# Reading an antibody interface with a DUF7674 protein

The starting design is an antibody Fv that sits against a largely helical face of its target, a DUF7674 domain-containing protein from Thalassotalea marina.

Target sequence: MFPELTAKMAVHEDFMTTSKMEVFAQATTNAIAEGQLTTASKYLSFIDNKLNTVSAQAYEYIDVYYVEHLFWRANKATCQHGWPLLSKQLQQLYMDFHGKAACD

Starting design, numbered sequentially along each chain: VH: QVQLQESGPGLVKPSQTLSLTCTVSGYSSTKHYYENWIRQHPGKGLEWIGYIDDGGSTNYNPSLKSRVTISRDTSKNQFSLKLSSVTAADTAVYYCARLKLGRSYWGQGTLVTVSS VL: DVVMTQSPLSLPVTLGQPASISCRSSQSLLTKYGVSLLEWFQQRPGQSPRLLIYGASRRASGVPDRFSGSGSGTDFTLKISRVEAEDVGVYYCYQSIQFPYTFGQGTKLEIK

A model of the two together, with the target as the first chain:
């Protein structure tokens, strides 16, 4: 699933649905909650790099359906472990939407 | 947070140009946002006038296109509306708004009356 | 132009009861990303509009969970599960898929 999703975003960004972006955000949050921080960092880096190359439409949808959705229903420990894994760009997008850092 | 405030004259004579400025304040580091003008006639609904995006590209409502100019002064964090050849039909509350998916920031609105 | 048609235009509701507002667009609002570019705004008396729902179904930040949106394509609904006094105002649907961007006529919600 995630390698296929990564390939779709690399080649066919216009066909990735916002539901799949939210699923990917939840998969990232779950990886952090389960202590799989290398996996989570790989997912976050992929998204961070894509934000630099995608169209304005795709940028907005990733912002709202992936980045905004990170840490959905996450406990405090997950936020504390996961927040430092986000790049400055991802942290800024999250804070611009939510008004605060994860679980603050 | 981003805050918007309209400024400009509340009374404009027919055939003249309505000119409003929106001052944007507060912190934002995001890309791909749209700075809009929207108006509301007395006792009626909302009408989109147009926008200028963060790259300076404009789009206007075709019903107003020949009379509308929206511009930006990035050094002052302002964007402006000019509506030429106004009539009483242009009397409305004018809002500036920064719109992007999932968020909207609106000024308080300013009433502009077109009257002799 | 995409015509946005709201129903009803006037909605008297008993405090604590549910309310439902319909919006129909003359063209599909569905994007290739699977989201419908349909937003709901609330305008309380004397105030600027406030975003309630975006993408047809997502609540904006700070919006109570008694507000929900549904629908896709051309038919959309805003629901308030239990109307409170602060919910009085006019509700607008809005499309941003094609120029000119357009609003519905508004639905005035009142406590009867």
């Amino acid at each position: 699933m995630f390698p296929e999703l990564t390939a779709k975003m690399a080649v066919h960004e216009d066909f990735m649905t916002t539901s799949k972006m939210e699923v990917f955000a939840q998969a990232t949050t779950n990886a952090i909650a389960e202590g799989q921080l290398t996996t989570a960092s790989k997912y976050l880096s992929f998204i961070d790099n894509k934000l630099n190359t995608v169209s304005a439409q795709a940028y907005e949808y990733i912002d709202v359906y992936y980045v905004e959705h990170l840490f959905w229903r996450a406990n405090k420990a997950t936020c504390q472990h996961g927040w430092p894994l986000l790049s400055k760009q991802l942290q800024q997008l999250y804070m611009d939407f939510h008004g605060k850092a994860a679980c603050d | 947070q981003v805050q918007l405030q309209e400024s400009g004259p509340g009374l404009v004579k027919p055939s003249q140009t309505l000119s409003l400025t929106c001052t944007v304040s507060g912190y934002s580091s995001t890309k791909h946002y749209y700075e809009n003008w929207i108006r509301q006639h007395p006792g009626k609904g909302l009408e989109w006038i147009g926008y200028i995006d963060d790259g300076g590209s404009t789009n206007y409502n075709p019903s107003l296109k020949s009379r509308v100019t929206i511009s930006r002064d990035t050094s002052k964090n302002q964007f402006s509306l000019k509506l030429s050849s106004v009539t009483a039909a242009d009397t409305a509350v004018y809002y500036c708004a920064r719109l992007k998916l999932g968020r909207s920031y609106w000024g308080q609105g300013t009433l502009v009356t077109v009257s002799s | 132009d995409v015509v946005m048609t709201q129903s009803p235009l006037s909605l008297p509701v008993t405090l604590g009861q549910p309310a439902s507002i319909s919006c129909r667009s003359s063209q599909s609002l569905l994007t290739k990303y699977g989201v419908s570019l349909l937003e709901w705004f609330q305008q309380r008396p004397g105030q600027s509009p406030r975003l309630l729902i975006y993408g047809a179904s997502r609540r904006a930040s700070g919006v109570p969970d008694r507000f929900s949106g549904s629908g896709s394509g051309t038919d959309f609904t805003l629901k308030i599960s239990r109307v409170e006094a602060e919910d009085v105002g006019v509700y607008y649907c809005y499309q941003s898929i094609q120029f000119p961007y357009t609003f519905g006529q508004g639905t005035k919600l009142e406590i009867k």

Heavy-chain Leu101 rests on target Tyr61 and Val64, while heavy-chain Arg103 forms salt bridges with target Asp63 and Asp96. Heavy-chain Lys31 and His32 meet target Tyr59, and light-chain Tyr33 and Val35 lie against target Tyr61.

All structures and outcomes here are computed, and none has been confirmed by experiment. Each step applies several swaps to the incumbent, the best design so far, and is judged against it.

## The loops around target Tyr59 and Tyr61

What happens with heavy-chain Lys31Tyr, His32Trp and Arg103Met plus light-chain Val35Ser?

Predicted affinity is lower. The variant has no reliable pose, so its new contacts are unknown. Methionine cannot keep arginine's salt bridges, and two larger rings may crowd target Tyr59.

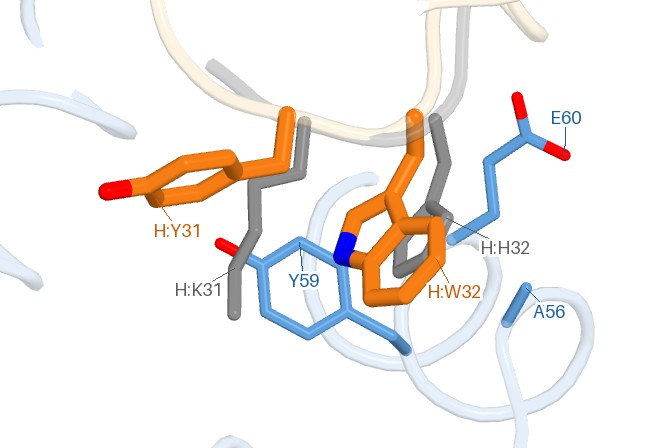
Heavy-chain His32Trp and Lys31Tyr appear with old side chains in gray, new ones in orange, and target Ala56, Tyr59 and Glu60 in blue. Only one of the repeated predictions is pictured each time, with dashes for its possible hydrogen bonds; the text goes by what most predictions agree on, which may be fewer bonds.

How do heavy-chain Tyr27Phe, Leu101Ile and Gly102Phe fare with light-chain Val35Ala?

They bring a large predicted loss, and the binder's placement becomes uncertain. Phenylalanine may not fit where glycine grazes target Phe97, while alanine offers target Tyr61 less surface.

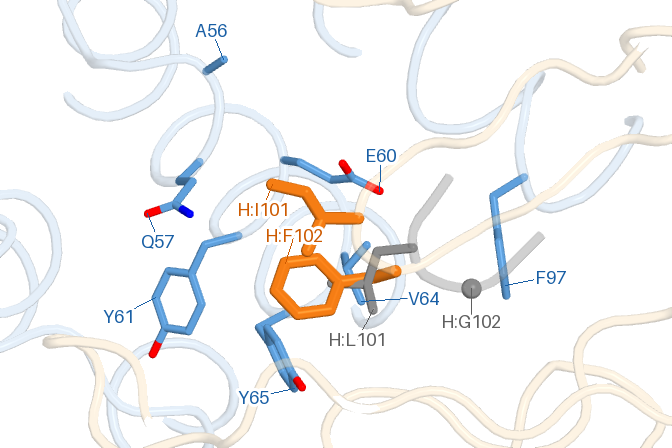
Heavy-chain Leu101Ile and Gly102Phe are shown with target Glu60, Tyr61, Val64 and Phe97.

What follows from heavy-chain Ser28Asp with light-chain Lys32Glu, Tyr33Glu and Tyr54Ala?

The set is predicted to weaken binding greatly. No dependable pose emerges, but two packing rings are gone, and the lysine paired with target Asp14 becomes an acid that could repel it.

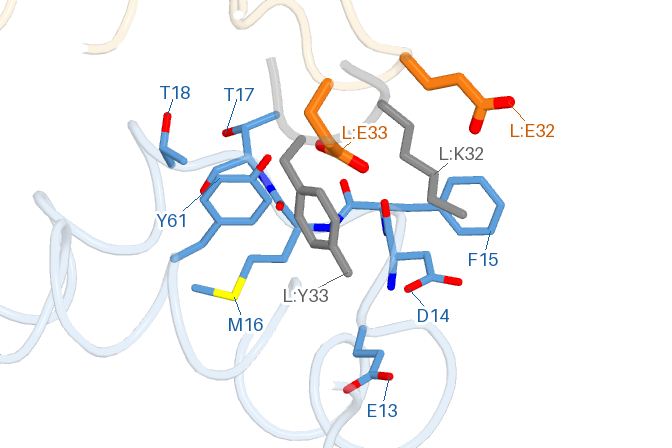
Light-chain Tyr33Glu and Lys32Glu are laid onto the earlier pose beside target Asp14, Thr18 and Tyr61.

What does pairing heavy-chain Lys100Arg with light-chain Thr31Asp do?

It yields a predicted gain, and both swaps enter the incumbent. The old residues only skim the target. Arginine now lies along target Glu60 and forms a salt bridge with Asp63, while aspartate hydrogen-bonds to target Tyr61. Either new polar pairing could account for the gain.

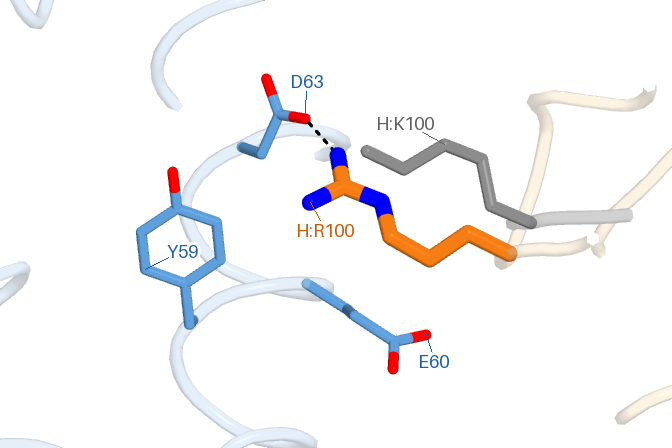
Heavy-chain Lys100Arg is shown with target Tyr59, Glu60 and Asp63.

How does binding respond to heavy-chain Gly55Ser with light-chain Lys32Ser and Ala56Val?

Predicted affinity is higher, so all three carry forward. The lysine only brushes target Asp14 and Gln57, and none of the new residues touches the target consistently. The contacts leave this gain unexplained.

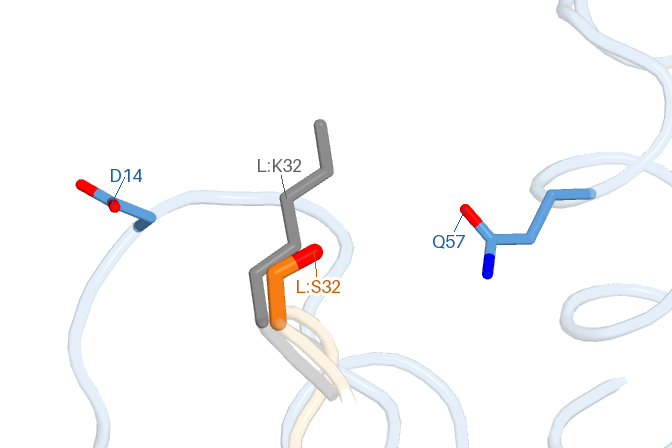
Light-chain Lys32Ser appears beside target Asp14 and Gln57.

What comes of heavy-chain Leu101Ile with light-chain Ser61Leu?

The pair is predicted to impair binding. Isoleucine still meets target Tyr61 but loses leucine's packing against Glu60 and Val64 and its backbone hydrogen bond to Glu60, perhaps because branching near the backbone fits poorly. The light-chain swap also removes a hydrogen bond to the backbone of target Phe97.

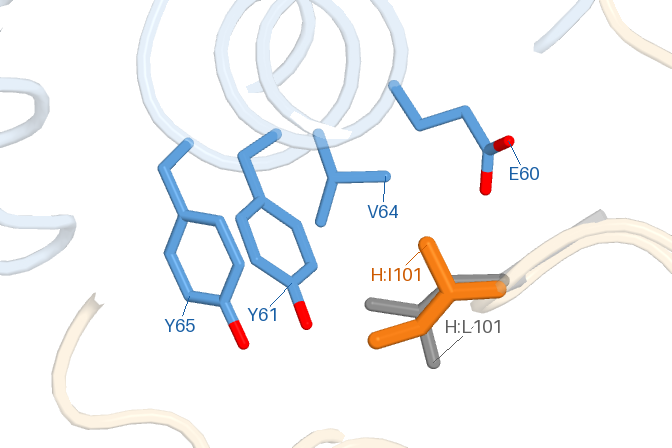
Heavy-chain Leu101Ile is drawn among target Glu60, Tyr61, Val64 and Tyr65.

## The first light-chain loop

What is the effect of heavy-chain Thr30Ser with light-chain Asp31Trp and Tyr33Trp?

A large predicted loss results. Both tryptophans find packing, but aspartate's hydrogen bonds to target Gln57 and Tyr61 disappear, as do tyrosine's backbone bond to Thr18 and threonine's bond to Asp96. Added bulk seems a poor substitute for these polar links.

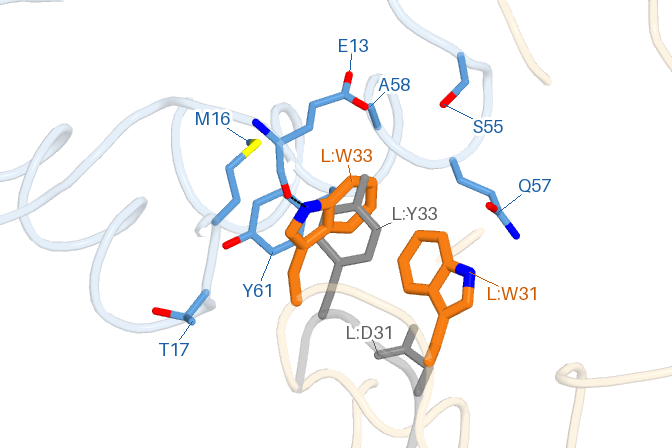
Light-chain Tyr33Trp and Asp31Trp appear with target Glu13, Met16, Gln57 and Tyr61.

Where do heavy-chain Ser28Asn, Tyr34His and Tyr105Ile lead alongside light-chain Tyr33Thr?

They are predicted to weaken binding. Light-chain Tyr33 touches target Met16, Thr18, Met21, Gln57 and Tyr61, whereas the smaller threonine reaches only Tyr61. Heavy-chain position 28 also loses its hydrogen bond to target Asp96, so the cost may be shared.

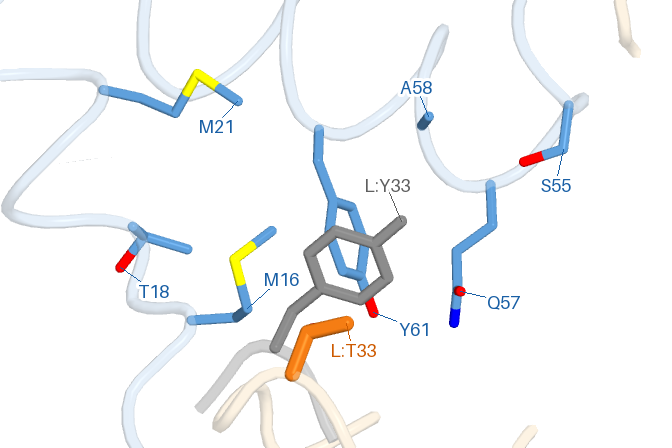
Light-chain Tyr33Thr is shown near target Met16, Met21, Gln57 and Tyr61.

What about heavy-chain His32Tyr with light-chain Tyr33Val?

Predicted affinity is much lower. The new tyrosine adds a hydrogen bond to the backbone of target Val54, but valine retains only the contact with target Tyr61, suggesting that a small hydrophobic group cannot match a ring's reach. Heavy-chain Arg103 also loses a salt bridge to target Glu68.

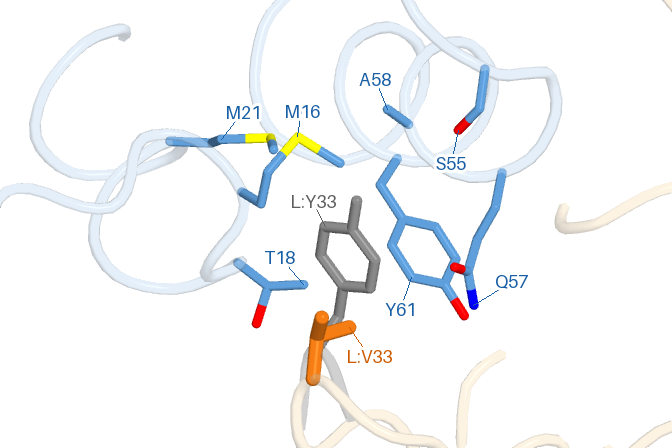
Light-chain Tyr33Val sits among target Met16, Thr18, Met21 and Tyr61.

How does the design fare with heavy-chain Leu101Pro and light-chain Asp31Glu and Tyr33Asp?

It suffers a large predicted loss and cannot be placed reliably. Proline lacks the backbone NH that probably bonds to target Glu60, and aspartate is ill suited to replace a ring lying against methionines.

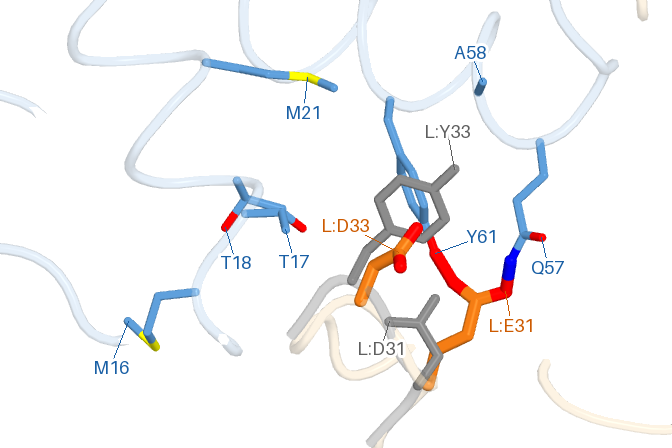
Light-chain Tyr33Asp and Asp31Glu are drawn with target Met16, Met21, Gln57 and Tyr61.

## The acidic patch, target Phe97 and neighboring contacts

What results from heavy-chain Ser28Ala, Leu101Trp and Arg103Tyr plus light-chain Tyr54Leu?

Predicted affinity is about unchanged, and the incumbent stays. Tryptophan preserves the old leucine's contacts and adds a hydrogen bond to target Tyr65. Tyrosine replaces salt bridges to target Asp63 and Glu68 with hydrogen bonds. The other two swaps give up bonds to target Asp96 and Glu68, so gains and losses may cancel.

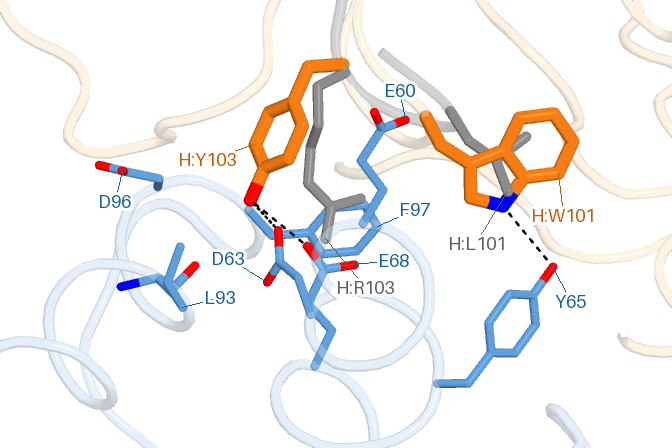
Heavy-chain Leu101Trp and Arg103Tyr appear with target Glu60, Asp63, Tyr65, Glu68 and Phe97.

What do light-chain Tyr33Thr and Ser61Trp do together?

They are predicted to impair binding severely. Tryptophan spreads across target Phe97, His98 and Gly99, but threonine loses tyrosine's contacts with target Thr18, Met21 and Gln57. The added surface apparently fails to compensate.

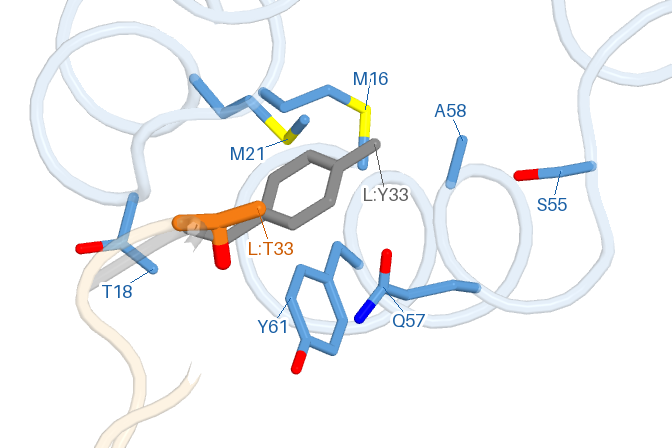
Light-chain Tyr33Thr is drawn beside target Met16, Thr18, Gln57 and Tyr61.

How does heavy-chain Arg103Val with light-chain Leu37Ile compare?

Predicted affinity falls sharply. Valine touches target Asp96 and Phe97 but cannot pair with Asp63 or Glu68. The earlier tyrosine could still hydrogen-bond to both, which suggests these acids need a polar partner. The light-chain swap loses only a glancing contact with target Tyr61, though it may contribute.

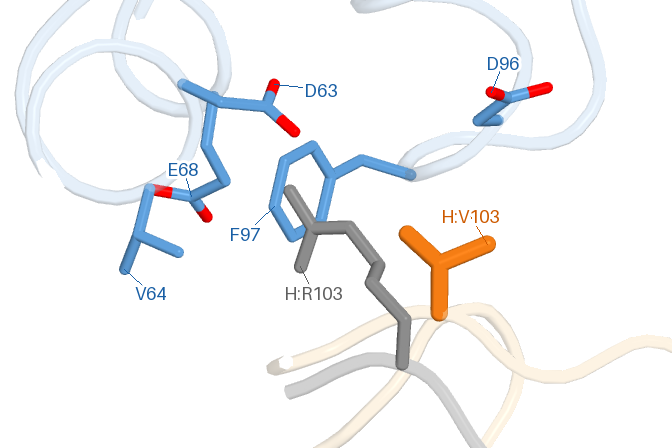
Heavy-chain Arg103Val is shown with target Asp63, Glu68, Asp96 and Phe97.

What follows when heavy-chain Ser28Asp and Gly102Leu join light-chain Asp31Ser and Leu37Thr?

The predicted loss is large, with no trustworthy pose. The new aspartate may repel target Asp96, leucine may crowd the loop, and serine may fall short of target Gln57 and Tyr61.

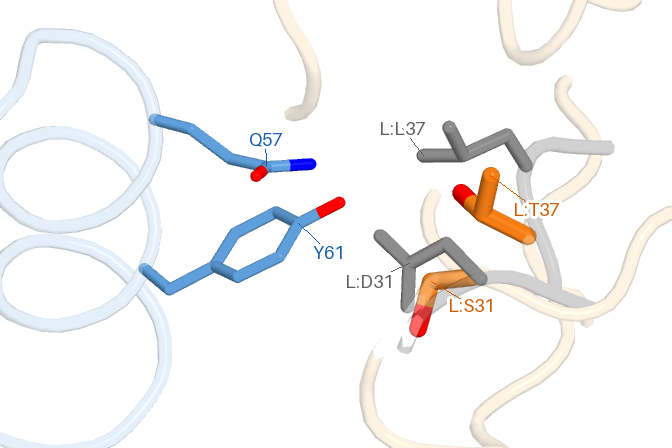
Light-chain Asp31Ser and Leu37Thr are overlaid on the earlier pose near target Gln57 and Tyr61.

What happens with heavy-chain Tyr33His, Glu35Tyr and Asn59Ser plus light-chain Ala60Met?

The set is predicted to strengthen binding and becomes the incumbent. Methionine settles against target Phe97, which alanine hardly reaches. That hydrophobic contact is a plausible cause, although the heavy-chain swaps, which have no steady target contact, could act indirectly. Heavy-chain Leu101 also shifts its packing from target Val64 to Tyr65.

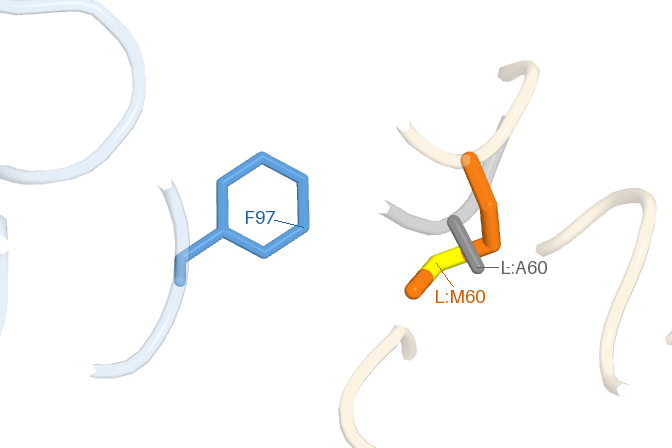
Light-chain Ala60Met appears beside target Phe97.

What comes of heavy-chain Gly102Ile with light-chain Tyr33Arg and Tyr54Pro?

Predicted affinity is far lower, and the pose is uncertain. Arginine may fit poorly against target Met21 and Tyr61, proline cannot supply tyrosine's hydrogen bond to target Glu68, and isoleucine may strain the heavy-chain loop.

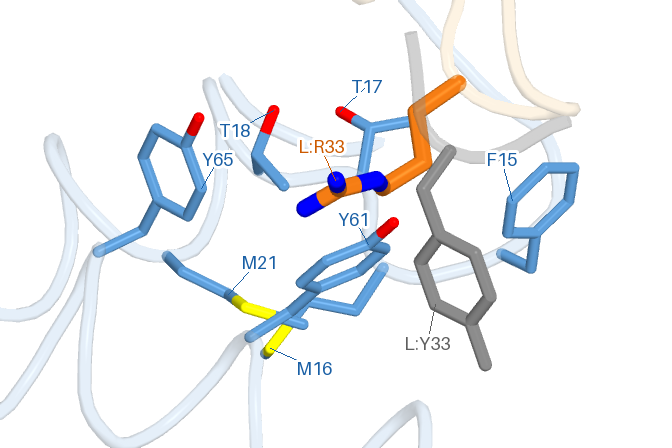
Light-chain Tyr33Arg is laid onto the earlier pose near target Thr18, Met21 and Tyr61.

## The whole interface

The best design carries heavy-chain Tyr33His, Glu35Tyr, Gly55Ser, Asn59Ser and Lys100Arg with light-chain Thr31Asp, Lys32Ser, Ala56Val and Ala60Met. Its predicted affinity is far higher than the starting design's, and its interface is modelled with moderate confidence.

Final design: VH: QVQLQESGPGLVKPSQTLSLTCTVSGYSSTKHHYYNWIRQHPGKGLEWIGYIDDSGSTSYNPSLKSRVTISRDTSKNQFSLKLSSVTAADTAVYYCARLRLGRSYWGQGTLVTVSS VL: DVVMTQSPLSLPVTLGQPASISCRSSQSLLDSYGVSLLEWFQQRPGQSPRLLIYGVSRRMSGVPDRFSGSGSGTDFTLKISRVEAEDVGVYYCYQSIQFPYTFGQGTKLEIK

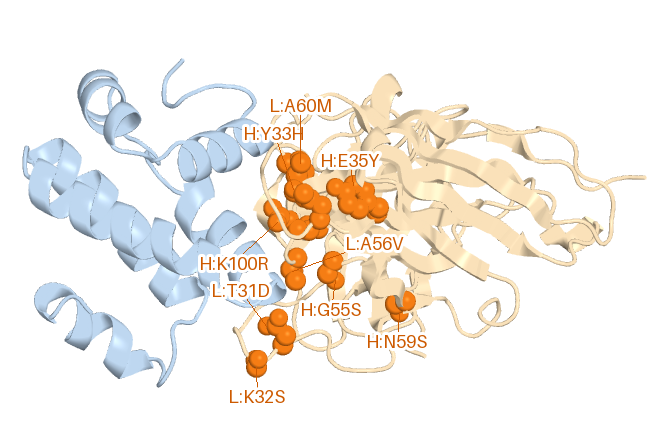
The final complex shows the target in pale blue and the binder in pale orange, with side chains changed from the start as orange spheres.

The predictions favor surrounding target Tyr61 with tyrosine at light-chain 33, a small hydrogen-bonding acid at light-chain 31, and leucine, or possibly tryptophan, at heavy-chain 101. They favor long polar partners for the target's acids: heavy-chain Arg100 for Asp63, and heavy-chain Arg103 for Asp63 and Glu68. Small hydroxyl side chains at heavy-chain 28 and 30 suit target Asp96, while light-chain Tyr54 and Met60 cover target Phe97.

They disfavor replacing light-chain Tyr33, enlarging heavy-chain Gly102, putting isoleucine or proline at heavy-chain 101 or a nonpolar residue at heavy-chain 103, and facing target acids with more acids. Because the swaps always come in groups, each preference is an inference from their combined effects.